User: What chemical problem does this site on a Clostridia anti-sigma regulatory factor (a Ser/Thr protein kinase) pose for a nanobody?

Target: MEDYSLQTILTSKIEAGDFSSGGEASSNLKEILRKLGVSSDIIRKIAIITYELEMNIIIHSVGGKLKARVSPQVVKVIATDKGPGIEDVDKAFQPGFSTASDSIREMGFGAGMGLCNIKQCSDQLDVETELNVGTTIVASICL

Starting nanobody: QVQLVESGGGLVQPGRSLRLSCAASGYTVGRLNNAWYRQAPGKQRELVASIEFLGSTGYADSVKGRFTISRDNGKNTVYLQMNSLKPEDTAVYYCNVIFGNYWGQGTQVTVSS

Structure prediction before any mutation:
Amino acid sequence: MEDYSLQTILTSKIEAGDFSSGGEASSNLKEILRKLGVSSDIIRKIAIITYELEMNIIIHSVGGKLKARVSPQVVKVIATDKGPGIEDVDKAFQPGFSTASDSIREMGFGAGMGLCNIKQCSDQLDVETELNVGTTIVASICL
Amino acid sequence: QVQLVESGGGLVQPGRSLRLSCAASGYTVGRLNNAWYRQAPGKQRELVASIEFLGSTGYADSVKGRFTISRDNGKNTVYLQMNSLKPEDTAVYYCNVIFGNYWGQGTQVTVSS
């Protein structure tokens, strides 16, 4: 009897390569949560999660969708893409794993750092992925 | 359509300062992670400084303490303040979204006696 209290508060279609709209989903979700009275610390974590999920779709997929659902107890950020999938899920979320150049990684940025950031900001993280089909990531944050 | 226009480069003596500007259009600077890169003749392009959408900054070791990245979201512009310039800072400087592929002409910085 899990999800009858969850309400969808954001649905965004995200096009591959579309940096011009990049960051809109994260910005919109941040504003929605602020209006719902969610604490600034939790909003900051969700903004990071949503940004990184949005960028994964833009950079590493052929497009996808981002959805946020909320109850009094939890916020869930759900990203689904039709990309290449994640070859080694455990390795992709390890700190320091990155397809970014060494200089970007030394400065604390990188694609692998993005997935690590999602894990570090989430209370629960669920990943379903299949090579050459796509990936669904559900990040859950307790309120 | 994303466009990035770098300016503010020039020829300066060692120890002097320059401020680079990156006028961005086609995206919102404050919503994305932005960075300055540079490329010296015969070398690969390298990341110099970055500013995350939430405001955190990062710097390459070779410029740390001398360069400061900043932004003005109202002007949709990213800046690089470069102090205590050295001959090894000579390069064409580019701005971009981190992992973006919107490379313009850049702005030349030459540090020479």

Reply: The binder has to cover greasy side chains while accommodating nearby charges. The target presents Phe19, Ile48, Tyr51 and Met55 on helices and Phe109 on a loop, along with exposed backbone at Gly22 and Gly23, acidic Glu24 and basic Arg44. All structures and outcomes here are computed, with no experimental check. Numbering is sequential along each chain and follows no antibody scheme. Each mutant carries swaps in the binder and is compared with the incumbent, the best design so far.

User: With p.Tyr27Arg + p.Leu32Tyr + p.Phe53Leu + p.Gly100Val, is binding tightened or loosened?

Reply: Greatly loosened, by the prediction. In the incumbent, Tyr27 rests on target Ser20, Leu32 on target Gly22 and Met55, and Phe53 on target Ala47 and Tyr51, while Gly100 grazes target Phe19. The mutant cannot be placed reliably, and no single swap can be blamed.

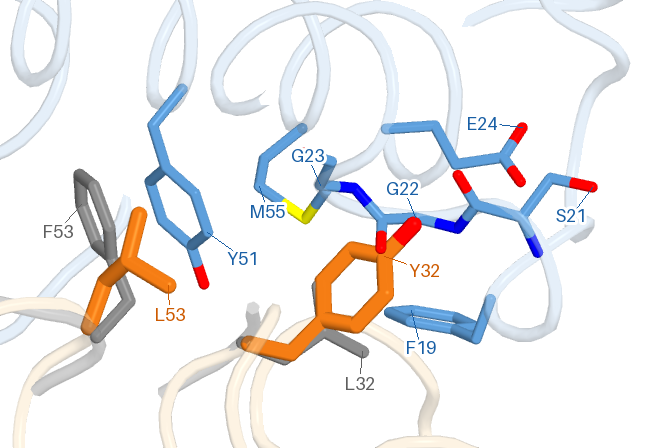
p.Leu32Tyr + p.Phe53Leu are overlaid on the earlier pose, with old side chains gray, new ones orange, and target residues including Gly22, Tyr51 and Met55 blue. Each close-up shows one of several predicted models, with close polar atoms joined by dashes; a bond that most other predictions lack is treated as absent in the text.

User: Predict the consequence of p.Leu54Asn for target engagement.

Reply: Much weaker engagement is expected. Binder Leu54, in CDR2, lies against target Arg44 and Ile48, and with asparagine no dependable pose emerges. A short polar amide is probably a poor match for isoleucine and the hydrocarbon stem of arginine.

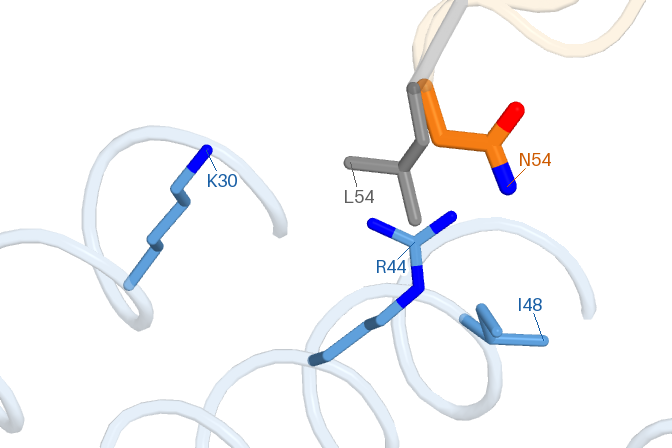
p.Leu54Asn is overlaid on the earlier pose beside target Arg44 and Ile48.

User: True or false: relative to the incumbent, p.Asn33Leu would favor binding.

Reply: False; it strongly disfavors predicted binding. Binder Asn33, in CDR1, packs against target Tyr51 and hydrogen-bonds to it through both backbone and side chain. Leucine is similar in size but lacks the amide, which may matter, although the mutant's placement is too uncertain to show why it suffers.

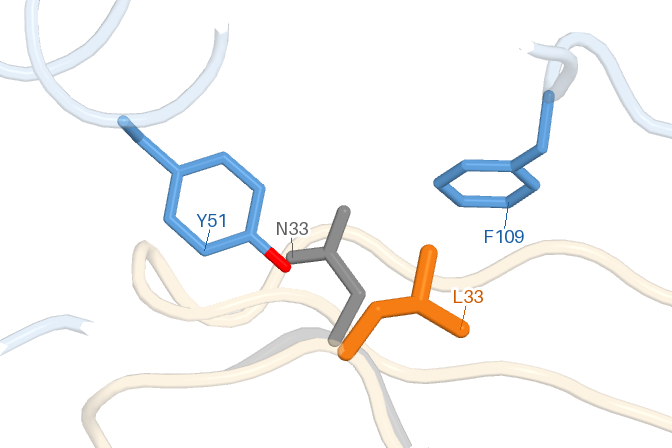
p.Asn33Leu is overlaid on the earlier pose beside target Tyr51 and Phe109.

User: How's binding affected by p.Leu32Phe?

Reply: Negatively, in the prediction. Binder Leu32 fits against target Gly22 and Met55, whereas the phenylalanine mutant has no trustworthy pose. A broad, rigid ring may be too bulky so near the target's backbone.

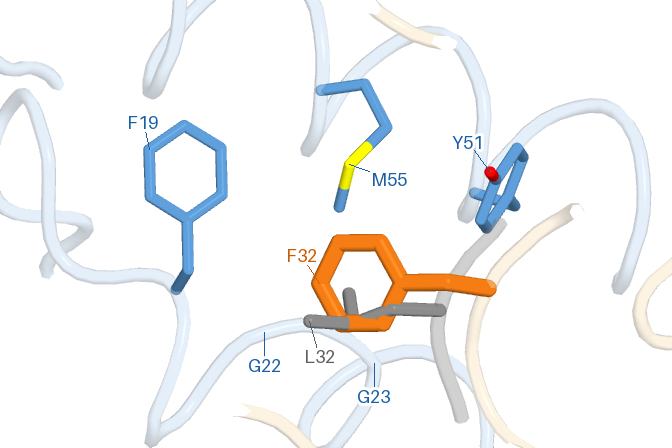
p.Leu32Phe is shown with target Gly22, Tyr51 and Met55.

User: Does p.Arg31Lys + p.Leu54Ile + p.Ser56Leu + p.Phe99Gly give the target a stronger partner?

Reply: Yes, a stronger predicted partner, which becomes the incumbent. Binder Lys31 keeps arginine's contact with target Gly23 but loses Ser27 and the Glu24 salt bridge. Binder Ile54 keeps target Arg44 but loses Ile48, and binder Leu56 only skims that arginine, as serine does. Removing binder Phe99 gives up packing on target Ile59, Ala100 and Ile104. Binder Asn33 also loses its side-chain hydrogen bond, so that bond seems dispensable here. These losses do not explain the gain.

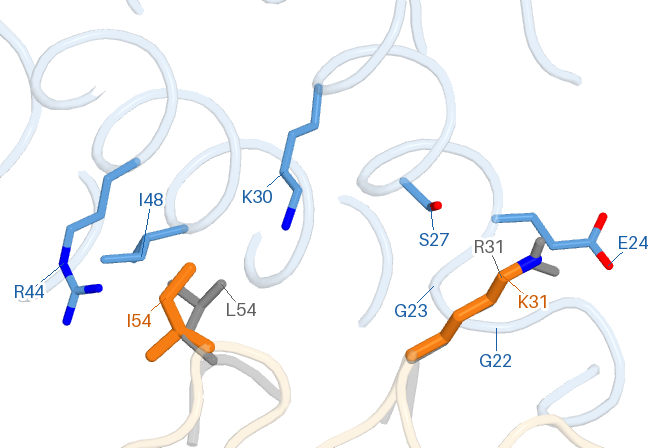
p.Arg31Lys + p.Leu54Ile are shown with target Gly23, Glu24, Arg44 and Ile48.

User: Should I worry about binding with p.Lys31Arg + p.Leu32Ala + p.Leu56Gly + p.Gly99Asp?

Reply: Yes, binding is predicted to worsen greatly. No reliable complex emerges. Alanine probably cannot fill the space binder Leu32 occupies against target Gly22, Tyr51 and Met55, and aspartate may bring a charge near greasy target Phe19 and Ile59. Neither effect is isolated.

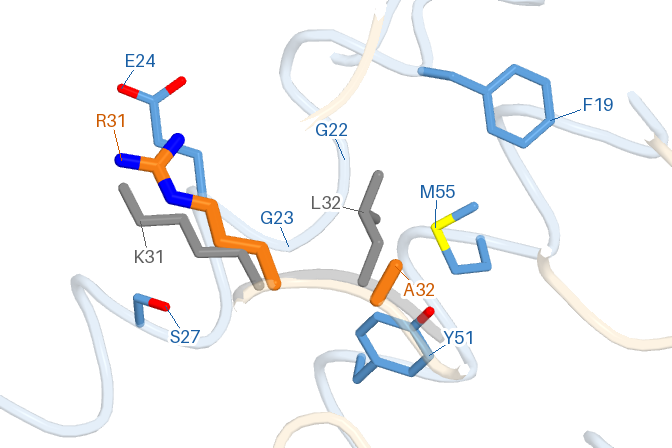
p.Lys31Arg + p.Leu32Ala are shown with target Gly22, Glu24, Tyr51 and Met55.

User: Does p.Tyr27Arg + p.Tyr59Asn tighten or loosen binding?

Reply: It loosens predicted binding sharply. In the incumbent, Tyr27 only brushes target Phe19 and Ser20, and Tyr59 only brushes target Phe109. The mutant has no credible pose, and such light contacts do not account for the drop.

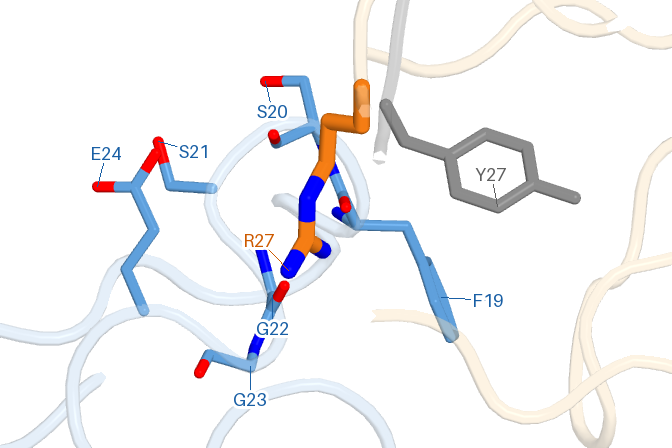
p.Tyr27Arg is overlaid on the earlier pose beside target Phe19 and Ser20.

User: What does p.Phe53Trp mean for target engagement?

Reply: Weaker engagement is predicted. Tryptophan keeps binder Phe53's contacts with target Ala47 and Tyr51 and adds target Ser26, Ser27 and Lys30, while binder Lys31 gains a salt bridge to target Glu24. The larger ring may sit awkwardly among those polar neighbors, but the added contacts alone do not explain the loss.

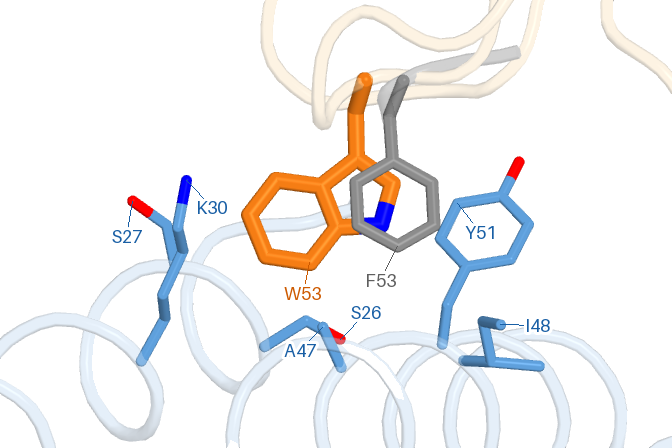
p.Phe53Trp is shown with target Ser26, Ser27, Lys30, Ala47 and Tyr51.

User: True or false: p.Lys31Tyr + p.Phe53Trp would favor binding.

Reply: False; modelled binding is far poorer. Bulky rings replace binder Lys31, beside target Gly23, and binder Phe53, against target Ala47 and Tyr51, and the pose becomes uncertain. Tryptophan alone costs less, which suggests that tyrosine adds harm, perhaps through crowding or the lost positive charge.

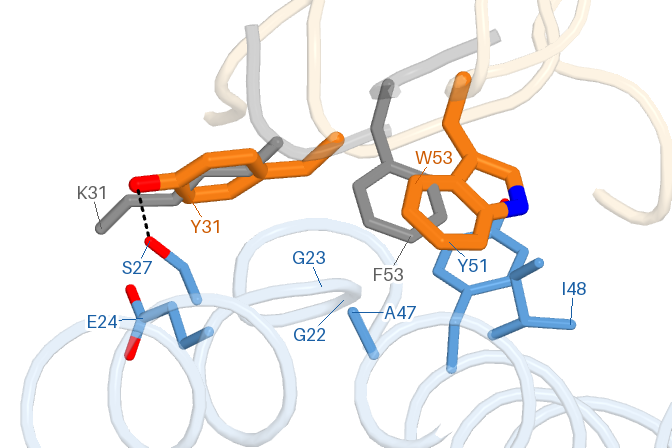
p.Lys31Tyr + p.Phe53Trp are shown with target Gly23, Glu24, Ala47 and Tyr51.

User: How's binding affected by p.Leu32Phe in this incumbent?

Reply: Very negatively, as computed. Binder Leu32 here nestles among target Gly22, Tyr51 and Met55, and the ring again leaves no dependable pose. Losing in both backgrounds supports a limit on size or shape at this spot.

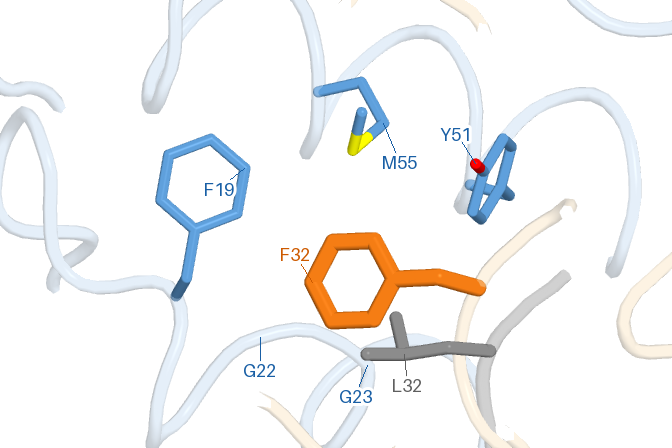
p.Leu32Phe is shown with target Phe19, Gly22, Tyr51 and Met55.

User: Does p.Leu32Ile + p.Tyr59Phe make a stronger partner?

Reply: Yes, it is predicted to be stronger, and both swaps carry forward. Binder Ile32 meets target Gly22, Tyr51 and Met55 as leucine does, while binder Phe59 loses tyrosine's faint touch on target Phe109. Elsewhere, binder Lys31 gains the salt bridge to target Glu24, and binder Ile98 reaches target Ile104. Branching nearer the backbone at position 32 may seat CDR1 better, but either swap could be responsible.

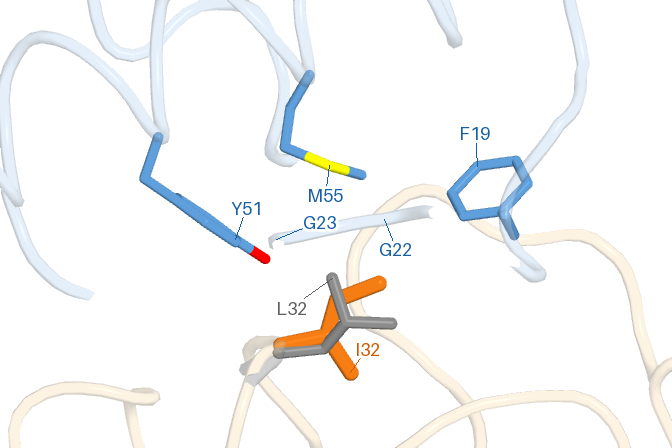
p.Leu32Ile is shown with target Gly22, Tyr51 and Met55.

User: Is there any cause for concern with p.Ala35Tyr + p.Phe53Leu + p.Ile54Leu + p.Ile98Phe?

Reply: Yes, expected binding falls steeply. In the incumbent, Ala35 makes no lasting target contact, Phe53 lies on target Ala47 and Tyr51, Ile54 on target Arg44, and Ile98 on target Ile104. The mutant cannot be positioned with confidence. Removing one ring and adding others may distort the binding face, though the culprit is unclear.

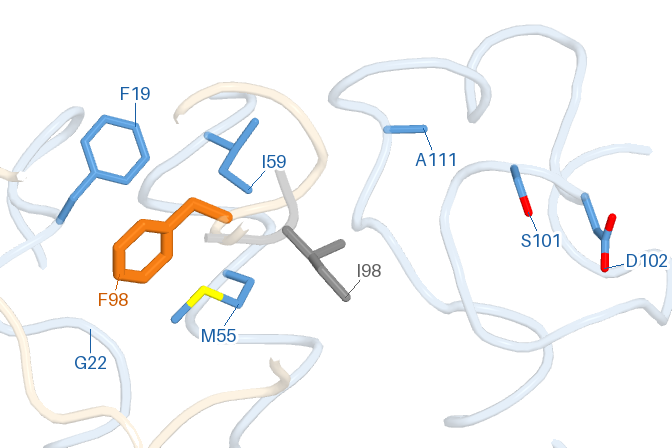
p.Ile98Phe is shown with target Phe19, Met55 and Ile59.

User: With p.Tyr102Gln, is binding tightened or loosened?

Reply: Tightened, by the prediction, making this the incumbent. Binder Tyr102, in CDR3, leans on target Phe19, whereas glutamine makes no persistent contact. However, binder Ile54 gains target Ile48, binder Ala60 gains target Phe109, and binder Ile98 moves from target Ile104 to Met107. Removing the ring may let the rest of the face settle more closely.

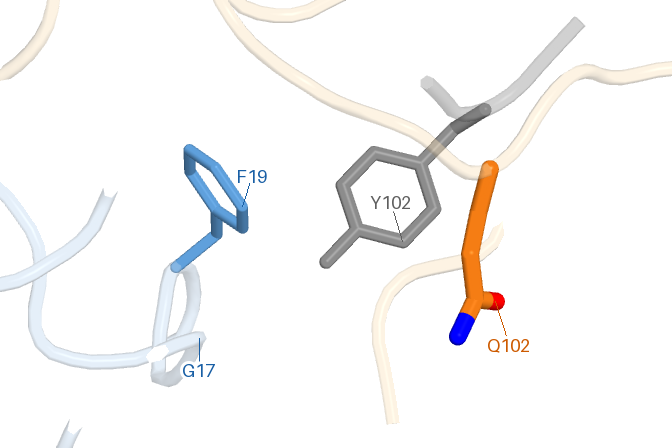
p.Tyr102Gln is shown with target Gly17 and Phe19.

User: Predict the consequence of p.Gly99Arg for engagement.

Reply: Weaker engagement is expected. Binder Gly99 only skims the surface, while arginine forms a salt bridge with target Glu52, hydrogen-bonds to target Asn56 and the Gly112 backbone, and lies against target Ile59. The pose shifts, however: despite new CDR1 contacts around target Phe19 and Ser20, binder Ile32 loses target Met55 and binder Tyr27 loses target Ser20. The displacement and the cost of stripping water from a charge may outweigh the new bonds.

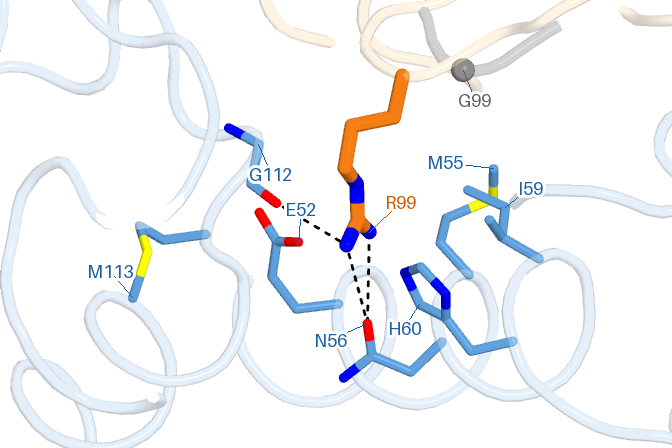
p.Gly99Arg is shown with target Glu52, Asn56, Ile59 and Gly112.

User: True or false: p.Gly26Leu would favor binding.

Reply: False; it disfavors modelled binding. Either residue merely grazes target Ser20, yet with leucine, binder Ala60 loses target Phe109 and binder Ile98 loses target Met107. Glycine may permit a CDR1 backbone shape that helps seat the whole domain.

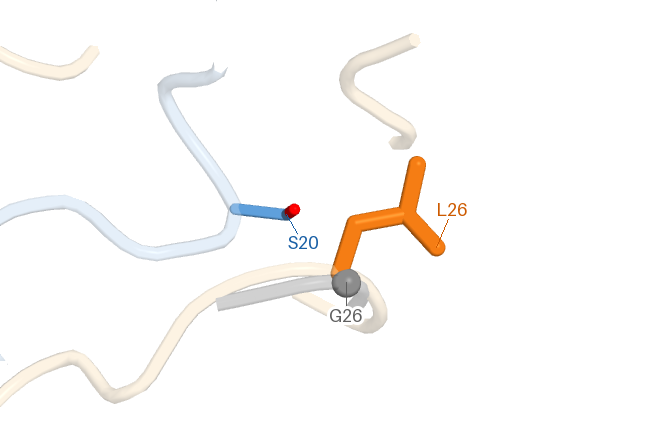
p.Gly26Leu is shown with target Ser20.

User: How's binding affected by p.Gly26Ser + p.Ile32Asn + p.Ile54Leu + p.Gly100Leu?

Reply: Very negatively, in the prediction. Binder Asn32 hydrogen-bonds to target Tyr51 and the Gly22 backbone but gives up isoleucine's packing on target Met55. Binder Ser26 stays peripheral, Leu54 keeps the same partners, and Leu100 gains packing on target Phe19 and Ile59, while binder Tyr27 and Val97 lose theirs. Burying a polar group at position 32 is a plausible cost, though it is not isolated.

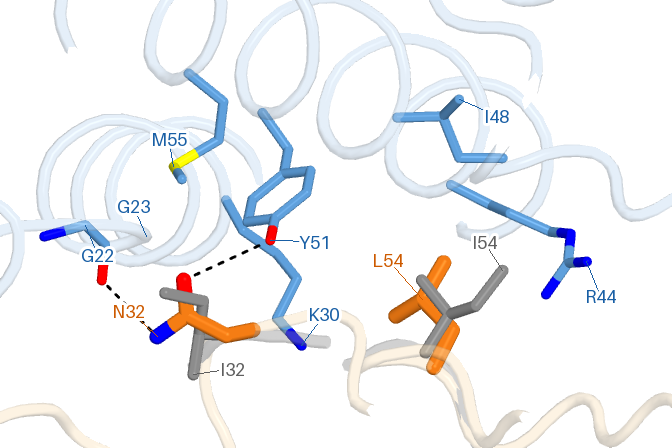
p.Ile32Asn + p.Ile54Leu are shown with target Gly22, Arg44, Ile48, Tyr51 and Met55.

User: Does p.Lys31Thr + p.Ser50Thr + p.Gly100Lys + p.Asn101Tyr give the target a stronger partner?

Reply: No, a far weaker one is predicted. Binder Thr31 trades lysine's salt bridge with target Glu24 for a hydrogen bond to the target's Gly22 backbone. Binder Thr50 stays on target Phe109, Lys100 presses on target Phe19, and Tyr101 hardly reaches the target. Losing a paired charge while adding one beside a greasy ring may both contribute.

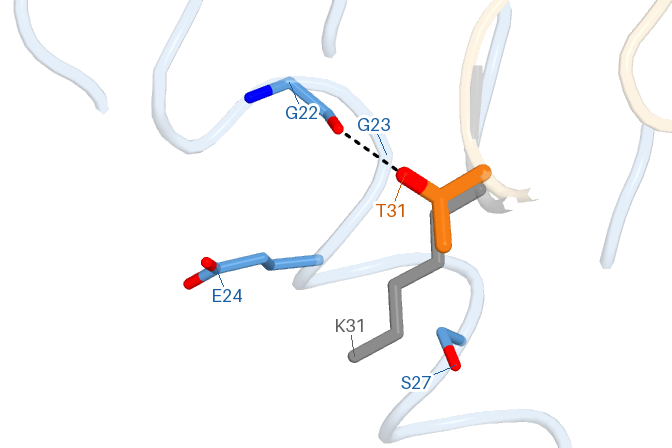
p.Lys31Thr is shown with target Gly22, Gly23 and Glu24.

User: Should I worry about binding with p.Ile54Val?

Reply: Yes, binding is predicted to worsen. Binder Ile54 spans target Arg44 and Ile48, while valine, a carbon shorter, keeps only the latter. Binder Ala60 also loses target Phe109. This position seems to need reach as well as hydrophobicity.

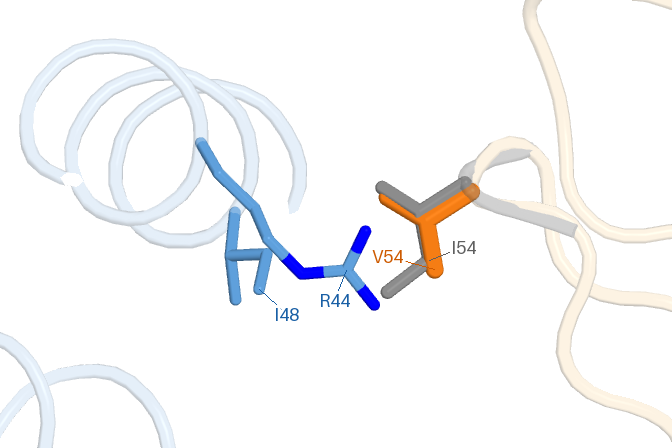
p.Ile54Val is shown with target Arg44 and Ile48.

User: Which design is best overall?

Reply: The one carrying p.Arg31Lys + p.Leu32Ile + p.Leu54Ile + p.Ser56Leu + p.Tyr59Phe + p.Phe99Gly + p.Tyr102Gln. It is predicted to bind far better than the start, with a confidently modelled interface.

Its sequence: QVQLVESGGGLVQPGRSLRLSCAASGYTVGKINNAWYRQAPGKQRELVASIEFIGLTGFADSVKGRFTISRDNGKNTVYLQMNSLKPEDTAVYYCNVIGGNQWGQGTQVTVSS

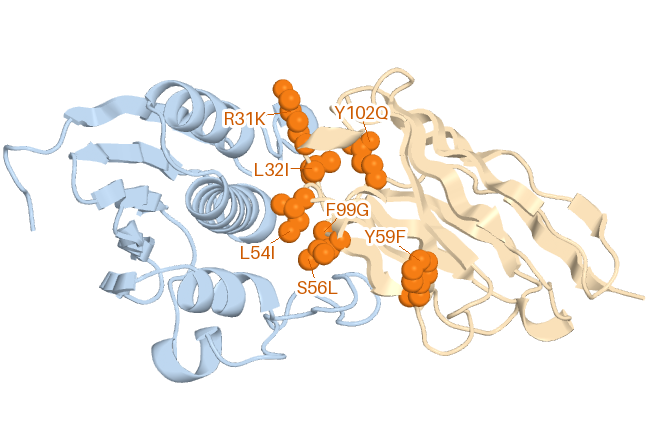
The whole final complex is shown with the target pale blue, the binder pale orange, and side chains that differ from the start as orange spheres.

User: What does this target want from a binder?

Reply: The predictions favor a medium, branched hydrophobic side chain at binder position 32, against target Gly22, Tyr51 and Met55. They favor binder Asn33 and Phe53 around target Tyr51, binder Ile54 spanning target Arg44 and Ile48, and probably a positive charge at binder position 31 facing target Glu24.

Around that core, binder Val2, Tyr27 and Val97 cover target Phe19 and Ser20, while binder Tyr37, Leu47, Ser50, Ala60 and Ile98 hold the target loop from Glu106 to Phe109. Glycines at binder positions 26 and 99 and glutamine at 102 are favored despite making little contact.

In the binder, the predictions argue against phenylalanine at 32, leucine at 26 or 33, tryptophan at 53, a polar or shorter residue at 54, and arginine at 99. They appear to reward a well-seated face more than extra contacts from any one side chain.